The starting design was a 72-residue helical minibinder resting against a TusA-related sulfurtransferase from Thermoanaerobacteraceae.

Target sequence: MEIIDLGSAVTREDIGHVRRLLAEVKPGEEVRIILEAADAHEADDLFTLLRHEGFDYQPKGSGNGRRYYVTARRLPPR

Starting binder: SFEEVLEERLSEFRATLEENGASEAEIESRINKARGHAVKNAPGKSESTAIDIAEFMVELHTGEFLRRLAAQ

Predicted structure:
Amino acid sequence: MEIIDLGSAVTREDIGHVRRLLAEVKPGEEVRIILEAADAHEADDLFTLLRHEGFDYQPKGSGNGRRYYVTARRLPPR
Amino acid sequence: SFEEVLEERLSEFRATLEENGASEAEIESRINKARGHAVKNAPGKSESTAIDIAEFMVELHTGEFLRRLAAQ
Repeated sequence: MEIIDLGSAVTREDIGHVRRLLAEVKPGEEVRIILEAADAHEADDLFTLLRHEGFDYQPKGSGNGRRYYVTARRLPPR
Repeated sequence: SFEEVLEERLSEFRATLEENGASEAEIESRINKARGHAVKNAPGKSESTAIDIAEFMVELHTGEFLRRLAAQ
């Protein structure tokens, strides 16, 4: 399982890096994406990217309101 | 169910907003936005994943409010 840590801010460069890493994920493989102190708009943008790139995703909170993570799995080709 | 969990978590968020002095207008705005984000991301998910999305979105919106409040 690969881990992608976006930190507390999501820049245009971060989005491009995430997209490139997602392209290397094989069907059926999972990645864990970590967001710290993200606002709701940034999380929604990430979910939109995951959906567009063919991933099924399941977010999890950390319970402290500061750290969030998302497990994403690339769906098999149709 | 997704709807039951979502409304329960939104009720908790409302209580947090009230405890911290948010106006009724701010409460309704934040509750509606949190509900909208949860509903936007639930289609096509298993019920358990949709429930996780509801919990995540409300937790994120609650944290966003509290962080902004602390920064004042």

The binder's second and third helices lay across a target helix bearing A40, D44 and F47, and reached the strands carrying P59 and Y68. Between those binder helices, a loop offered K45 to target D56. Every structure and binding outcome here was computed, with nothing measured.

The first trial combined K to L at position 45, D to N at 52 and L to M at 60, and gave a large loss of predicted affinity. In the parent, K45 formed a salt bridge with target D56, D52 hydrogen-bonded to target Q58, and L60 touched target D39, A40 and Y68. Leucine could not supply that bridge, but the variant had no reliable placement, and no single swap could be blamed.

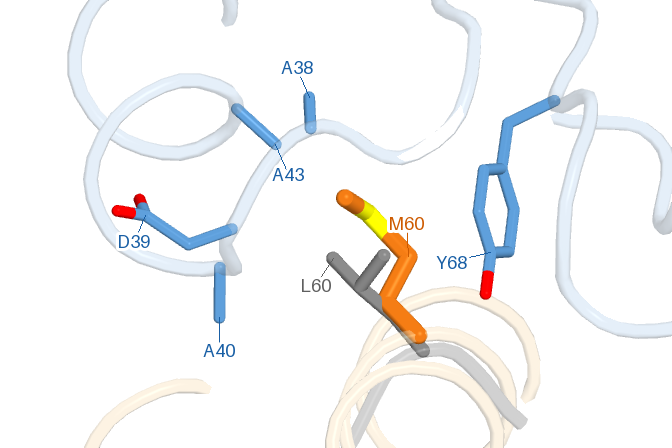
L to M at position 60 near target A40 and Y68, with the old side chain gray, the new one orange and target residues blue. Throughout, dashed lines are the polar contacts of just the one model drawn; only those that persist from model to model count as bonds in the text.

With T to Q at position 49, the parent was outperformed as a predicted binder. Both side chains, on the third helix, rested against target Q58. The longer glutamine may have fitted more comfortably, though the contacts did not explain the gain. This variant became the parent.

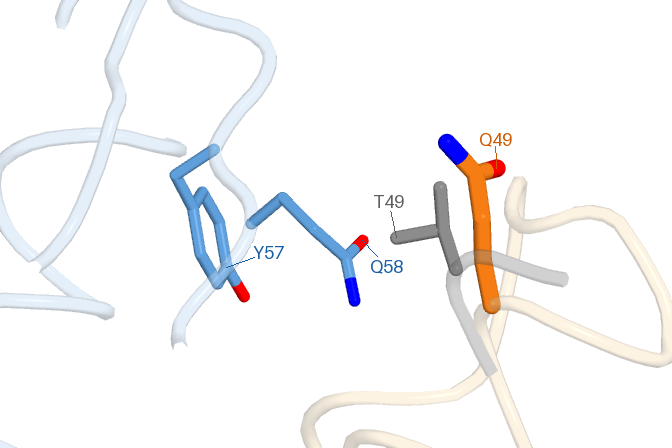
T to Q at position 49, beside target Y57 and Q58.

When N to V at position 41, I to Y at 53 and R to Y at 67 were introduced, the modelled complex was far weaker. Binder N41 had hydrogen-bonded to target D44, R51 and Y57, I53 had covered target P59, and R67 had bonded to the backbone of target A38. Valine lacks a polar group and tyrosine adds a bulky ring, but without a dependable pose their effects could not be separated.

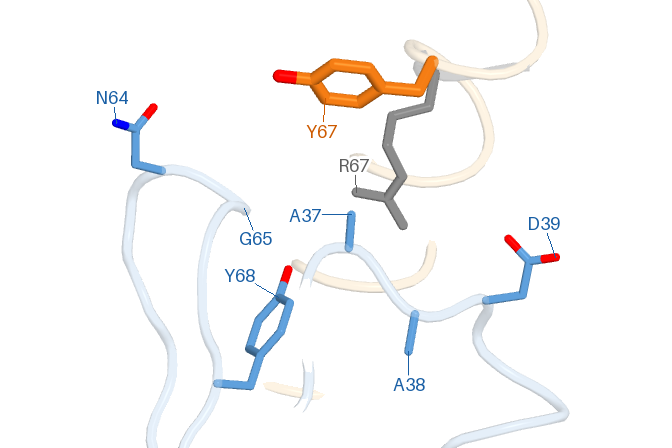
R to Y at position 67, laid onto the parent's pose near target A37 and A38.

Introducing R to E at position 67 alone brought a decline in predicted binding. Glutamate formed a salt bridge with target R66 but gave up arginine's contact with target A37 and its hydrogen bond to the A38 backbone. The neighbouring binder R68 also lost its bridge to target D39. Donating to this loop's backbone, which a carboxylate cannot do, appeared to matter more than matching the nearby charge.

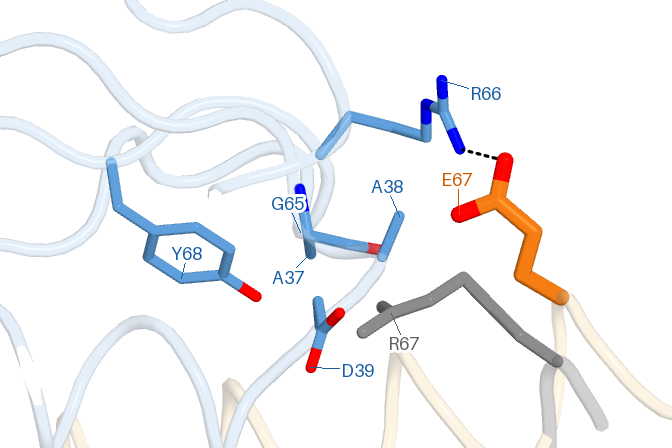
R to E at position 67, near target A37, A38 and R66.

Predicted affinity after Y replaced K at position 40 stood below the parent's. The lysine, on the second helix, had lain against target D44 and formed a salt bridge with it, despite the like charge of target R51 nearby. Tyrosine only grazed R51. Losing the bridge probably cost more than relieving the repulsion saved.

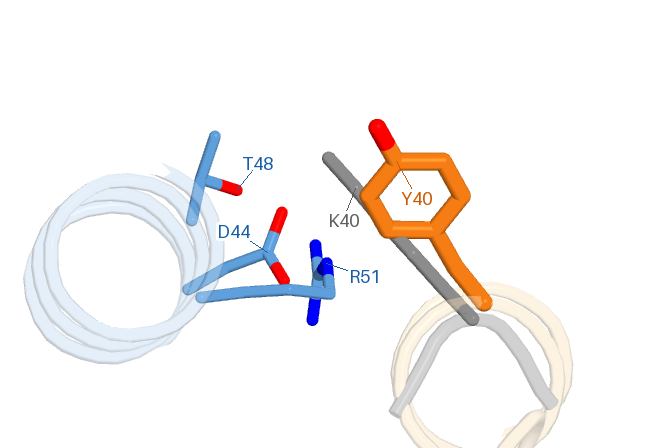
K to Y at position 40, near target D44 and R51.

The variant with D to S at position 52, L to K at 60 and R to M at 67 showed a large predicted loss. Binder D52 had only brushed target Q58, whereas L60 lay against target A40 and Y68, and R67 held the target loop's backbone. No trustworthy pose emerged. Placing a charge on a nonpolar patch and removing a hydrogen-bond donor were both plausible causes.

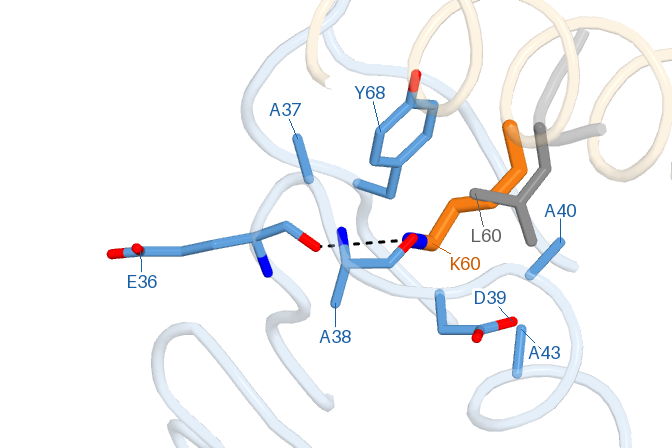
L to K at position 60, near target A40 and Y68.

With M to F at position 57, the new design surpassed the parent in predicted binding. Methionine had reached only target F47, while phenylalanine also covered A43 and D44. The broad ring likely filled the space against the target helix better, even though binder Q49 slipped off target Q58. The swap was kept.

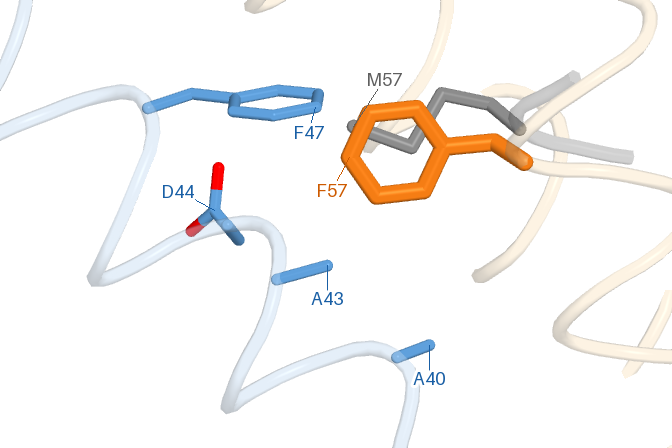
M to F at position 57, against target A43, D44 and F47.

When E to S at position 59 was introduced, the complex was predicted to be about as tight as before. Glutamate had rested on target G63 and Y68. Serine gave up G63 but stayed against Y68, hydrogen-bonding to it through both side chain and backbone. The exchange seemed roughly even, and the parent was retained.

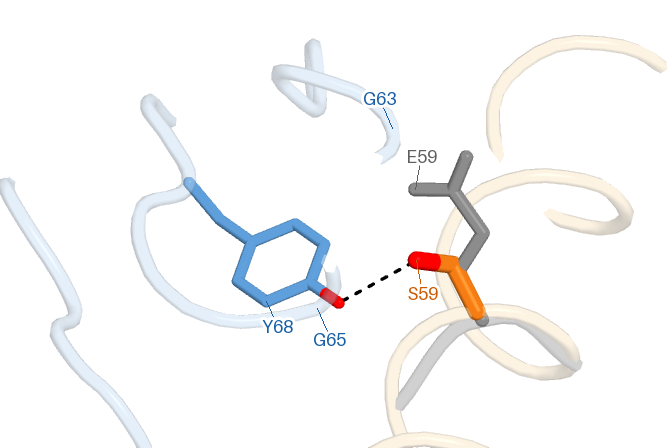
E to S at position 59, near target G63 and Y68.

Introducing N to L at position 41, E to I at 59 and H to W at 61 brought a steep decline in predicted binding. Leucine could not reproduce the hydrogen bonds from binder N41 to target D44 and R51. Isoleucine put a branched hydrocarbon beside target G63 and Y68, and tryptophan added bulk where histidine had met target A40. The variant could not be placed with confidence, leaving the cause open.

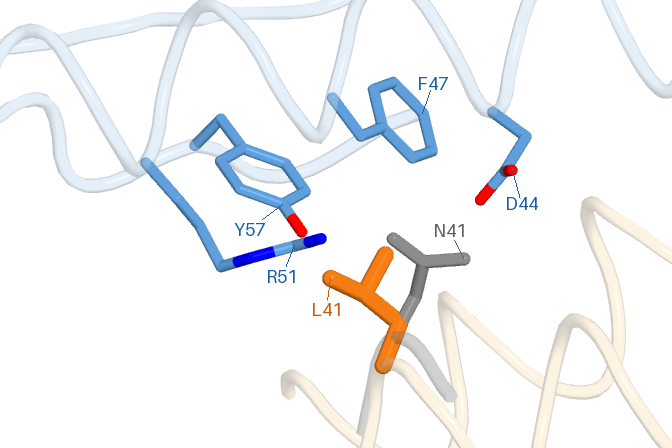
N to L at position 41, laid onto the parent's pose near target D44, F47 and R51.

After F to W at position 56, predicted affinity fell below the parent's. Phenylalanine sat among target A43, F47, P59 and Y68. Tryptophan kept these partners, reached L35 and K60, and hydrogen-bonded to the K60 backbone. The added contacts did not account for the loss, though the larger ring may have crowded a site already well filled.

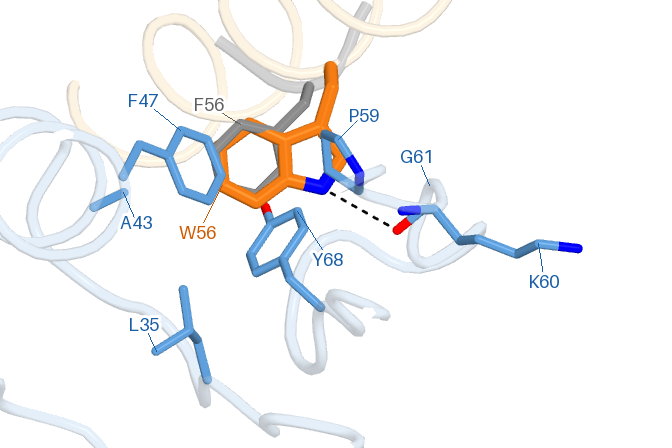
F to W at position 56, among target L35, F47, P59, K60 and Y68.

The swap of H to D at position 37 produced a predicted loss. Histidine, on the second helix, had lain against target A40 and D44. Aspartate lost that packing and set a negative charge beside D44, which also lost its contacts with binder N41 and F57. Repulsion probably unsettled this part of the interface.

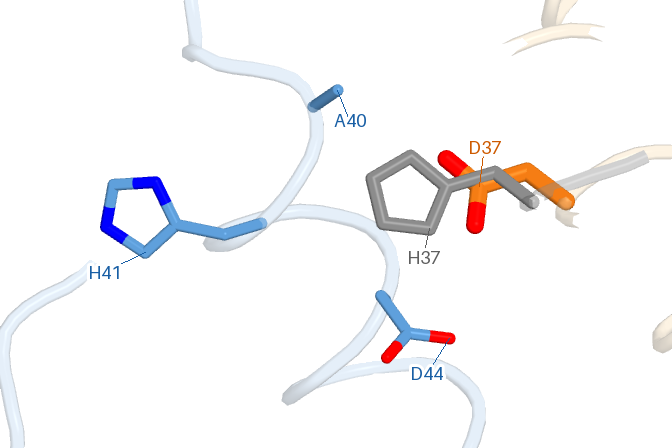
H to D at position 37, near target A40 and D44.

With K to M at position 45, Q to T at 49 and F to W at 57, the parent remained the better predicted binder. Methionine still touched target Y57 but lost the bond to its backbone and the salt bridge to target D56. Threonine also gave up a hydrogen bond to D56. Tryptophan extended the ring's coverage to target A40, while binder N41 lost hold of target D44 and F47. The missing polar links were a plausible cause, but no swap was isolated.

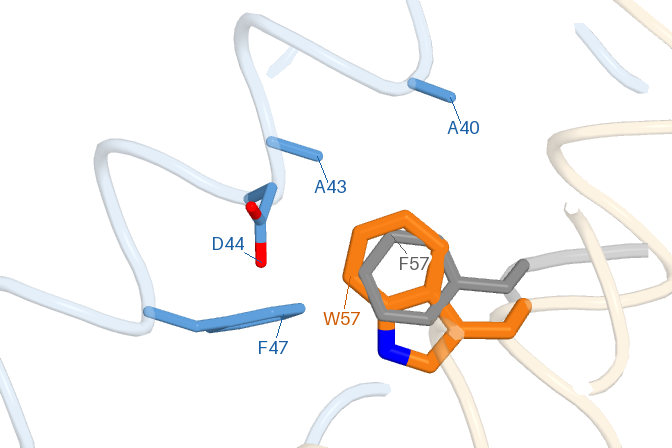
F to W at position 57, against target A40, A43, D44 and F47.

When N to K at position 41, S to L at 48 and R to H at 67 were introduced, the modelled complex was much weaker. Binder S48 had made no lasting contact. Lysine brought a positive charge near target R51, and the shorter histidine may have missed the target backbone that arginine bonded at A37, A38 and G65. With no credible pose, both ideas remained conjecture.

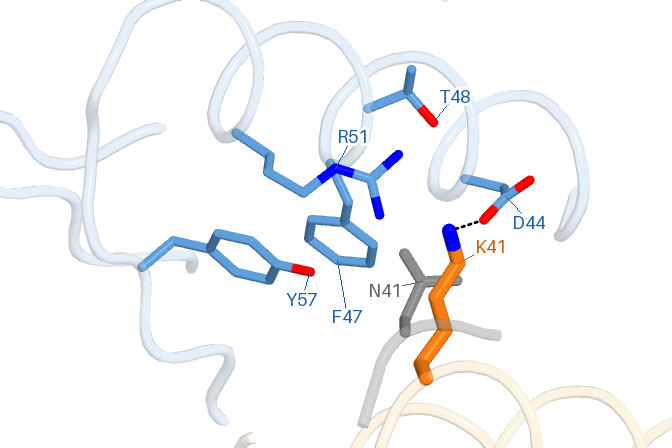
N to K at position 41, near target D44, F47 and R51.

Introducing K to L at position 40, F to W at 56 and E to D at 59 brought a sharp decline in predicted binding. Leucine lost the salt bridge to target D44 and found no steady partner. Tryptophan spread to target L35, K60 and V70, while aspartate kept G63 and Y68 and added a bond to the target G65 backbone. The result agreed with the earlier costs of replacing binder K40 and enlarging F56, although each swap's share was unknown.

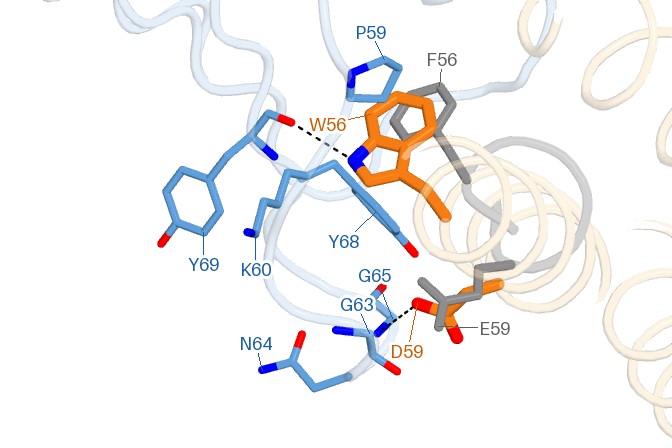
F to W at position 56 and E to D at 59, near target P59, K60, G65 and Y68.

Predicted affinity after E to A at position 4, N to W at 41 and F to W at 57 stood above the parent's. Position 4, on the first helix, made no steady contact in either form. Binder W41 kept a hydrogen bond to target D44 and lay across F47, T48, R51 and Y57, while binder W57 again reached target A40. Tryptophan offers both a broad face and a donor, which may have suited position 41 better than the valine, leucine or lysine in earlier combinations. Credit belonged to the set, and all three swaps were carried forward.

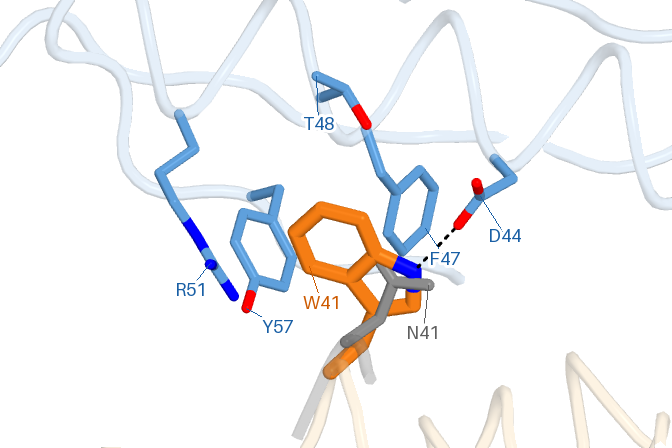
N to W at position 41, against target D44, F47, T48, R51 and Y57.

The swap of L to M at position 60, now made alone, gave predicted parity. Methionine kept leucine's contacts with target A40 and Y68 and added A38 and A43, without evident benefit. This suggested that the first trial's loss owed more to its other swaps. The parent kept its leucine.

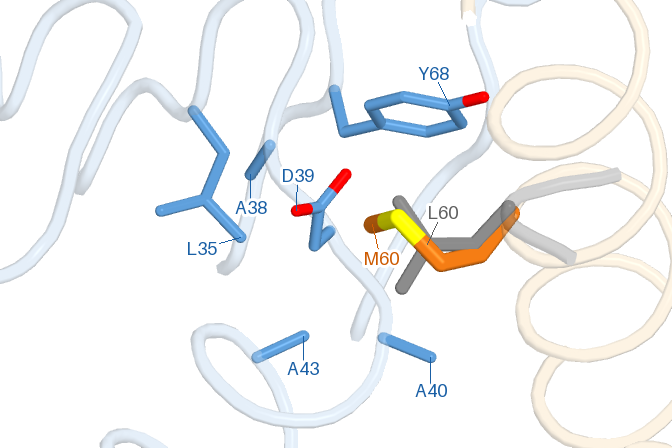
L to M at position 60, among target A38, A40, A43 and Y68.

With G to P at position 63, the parent was predicted to be the better binder. Glycine had scarcely reached target G65. Proline pressed against it, but binder H37 lost contact with target D44. Proline lacks the backbone donor that a helix needs, so it may have distorted the third helix.

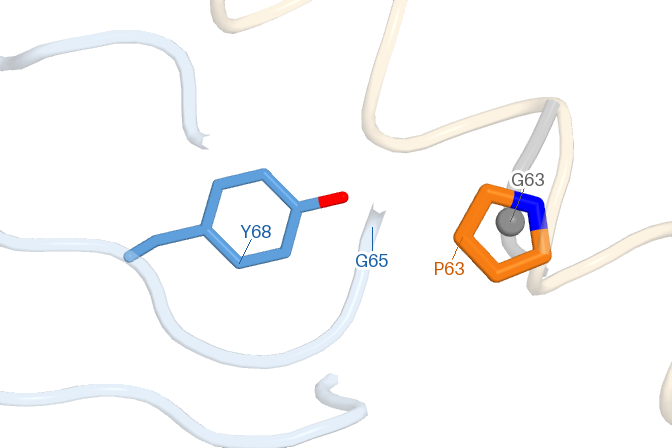
G to P at position 63, near target G65 and Y68.

The best design therefore carried A4, W41, Q49 and W57. It had a confidently modelled interface and was predicted to bind far better than the starting design.

Final binder: SFEAVLEERLSEFRATLEENGASEAEIESRINKARGHAVKWAPGKSESQAIDIAEFWVELHTGEFLRRLAAQ

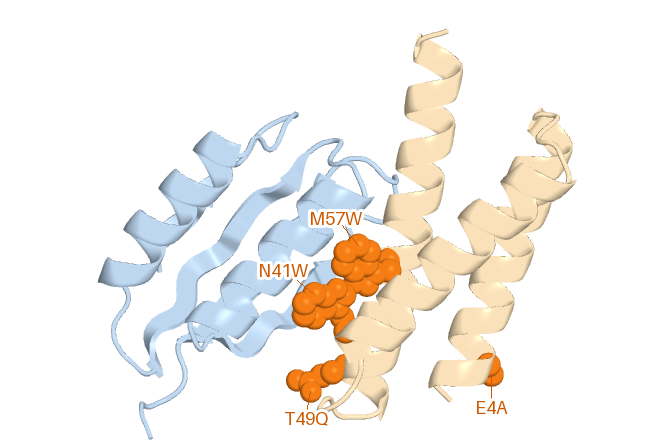
The final complex, with the target pale blue, the binder pale orange and the side chains that differ from the start as orange spheres.

The predictions favored an aromatic core around target F47: phenylalanine rather than tryptophan at binder position 56, a large ring at 57, and tryptophan at 41, though the tryptophans at 41 and 57 gained only in combination. Leucine or methionine suited position 60, against target A40 and Y68. At the edges, they favored binder K40 paired with target D44, R67 donating to the target loop's backbone, and glutamine over threonine at 49. Binder K45 paired with target D56 also seemed worth keeping, although it was never changed alone, while position 59 accepted glutamate or serine. The predictions disfavored an acid at binder position 37 or 67, loss of the positive charge at 40, and proline at 63.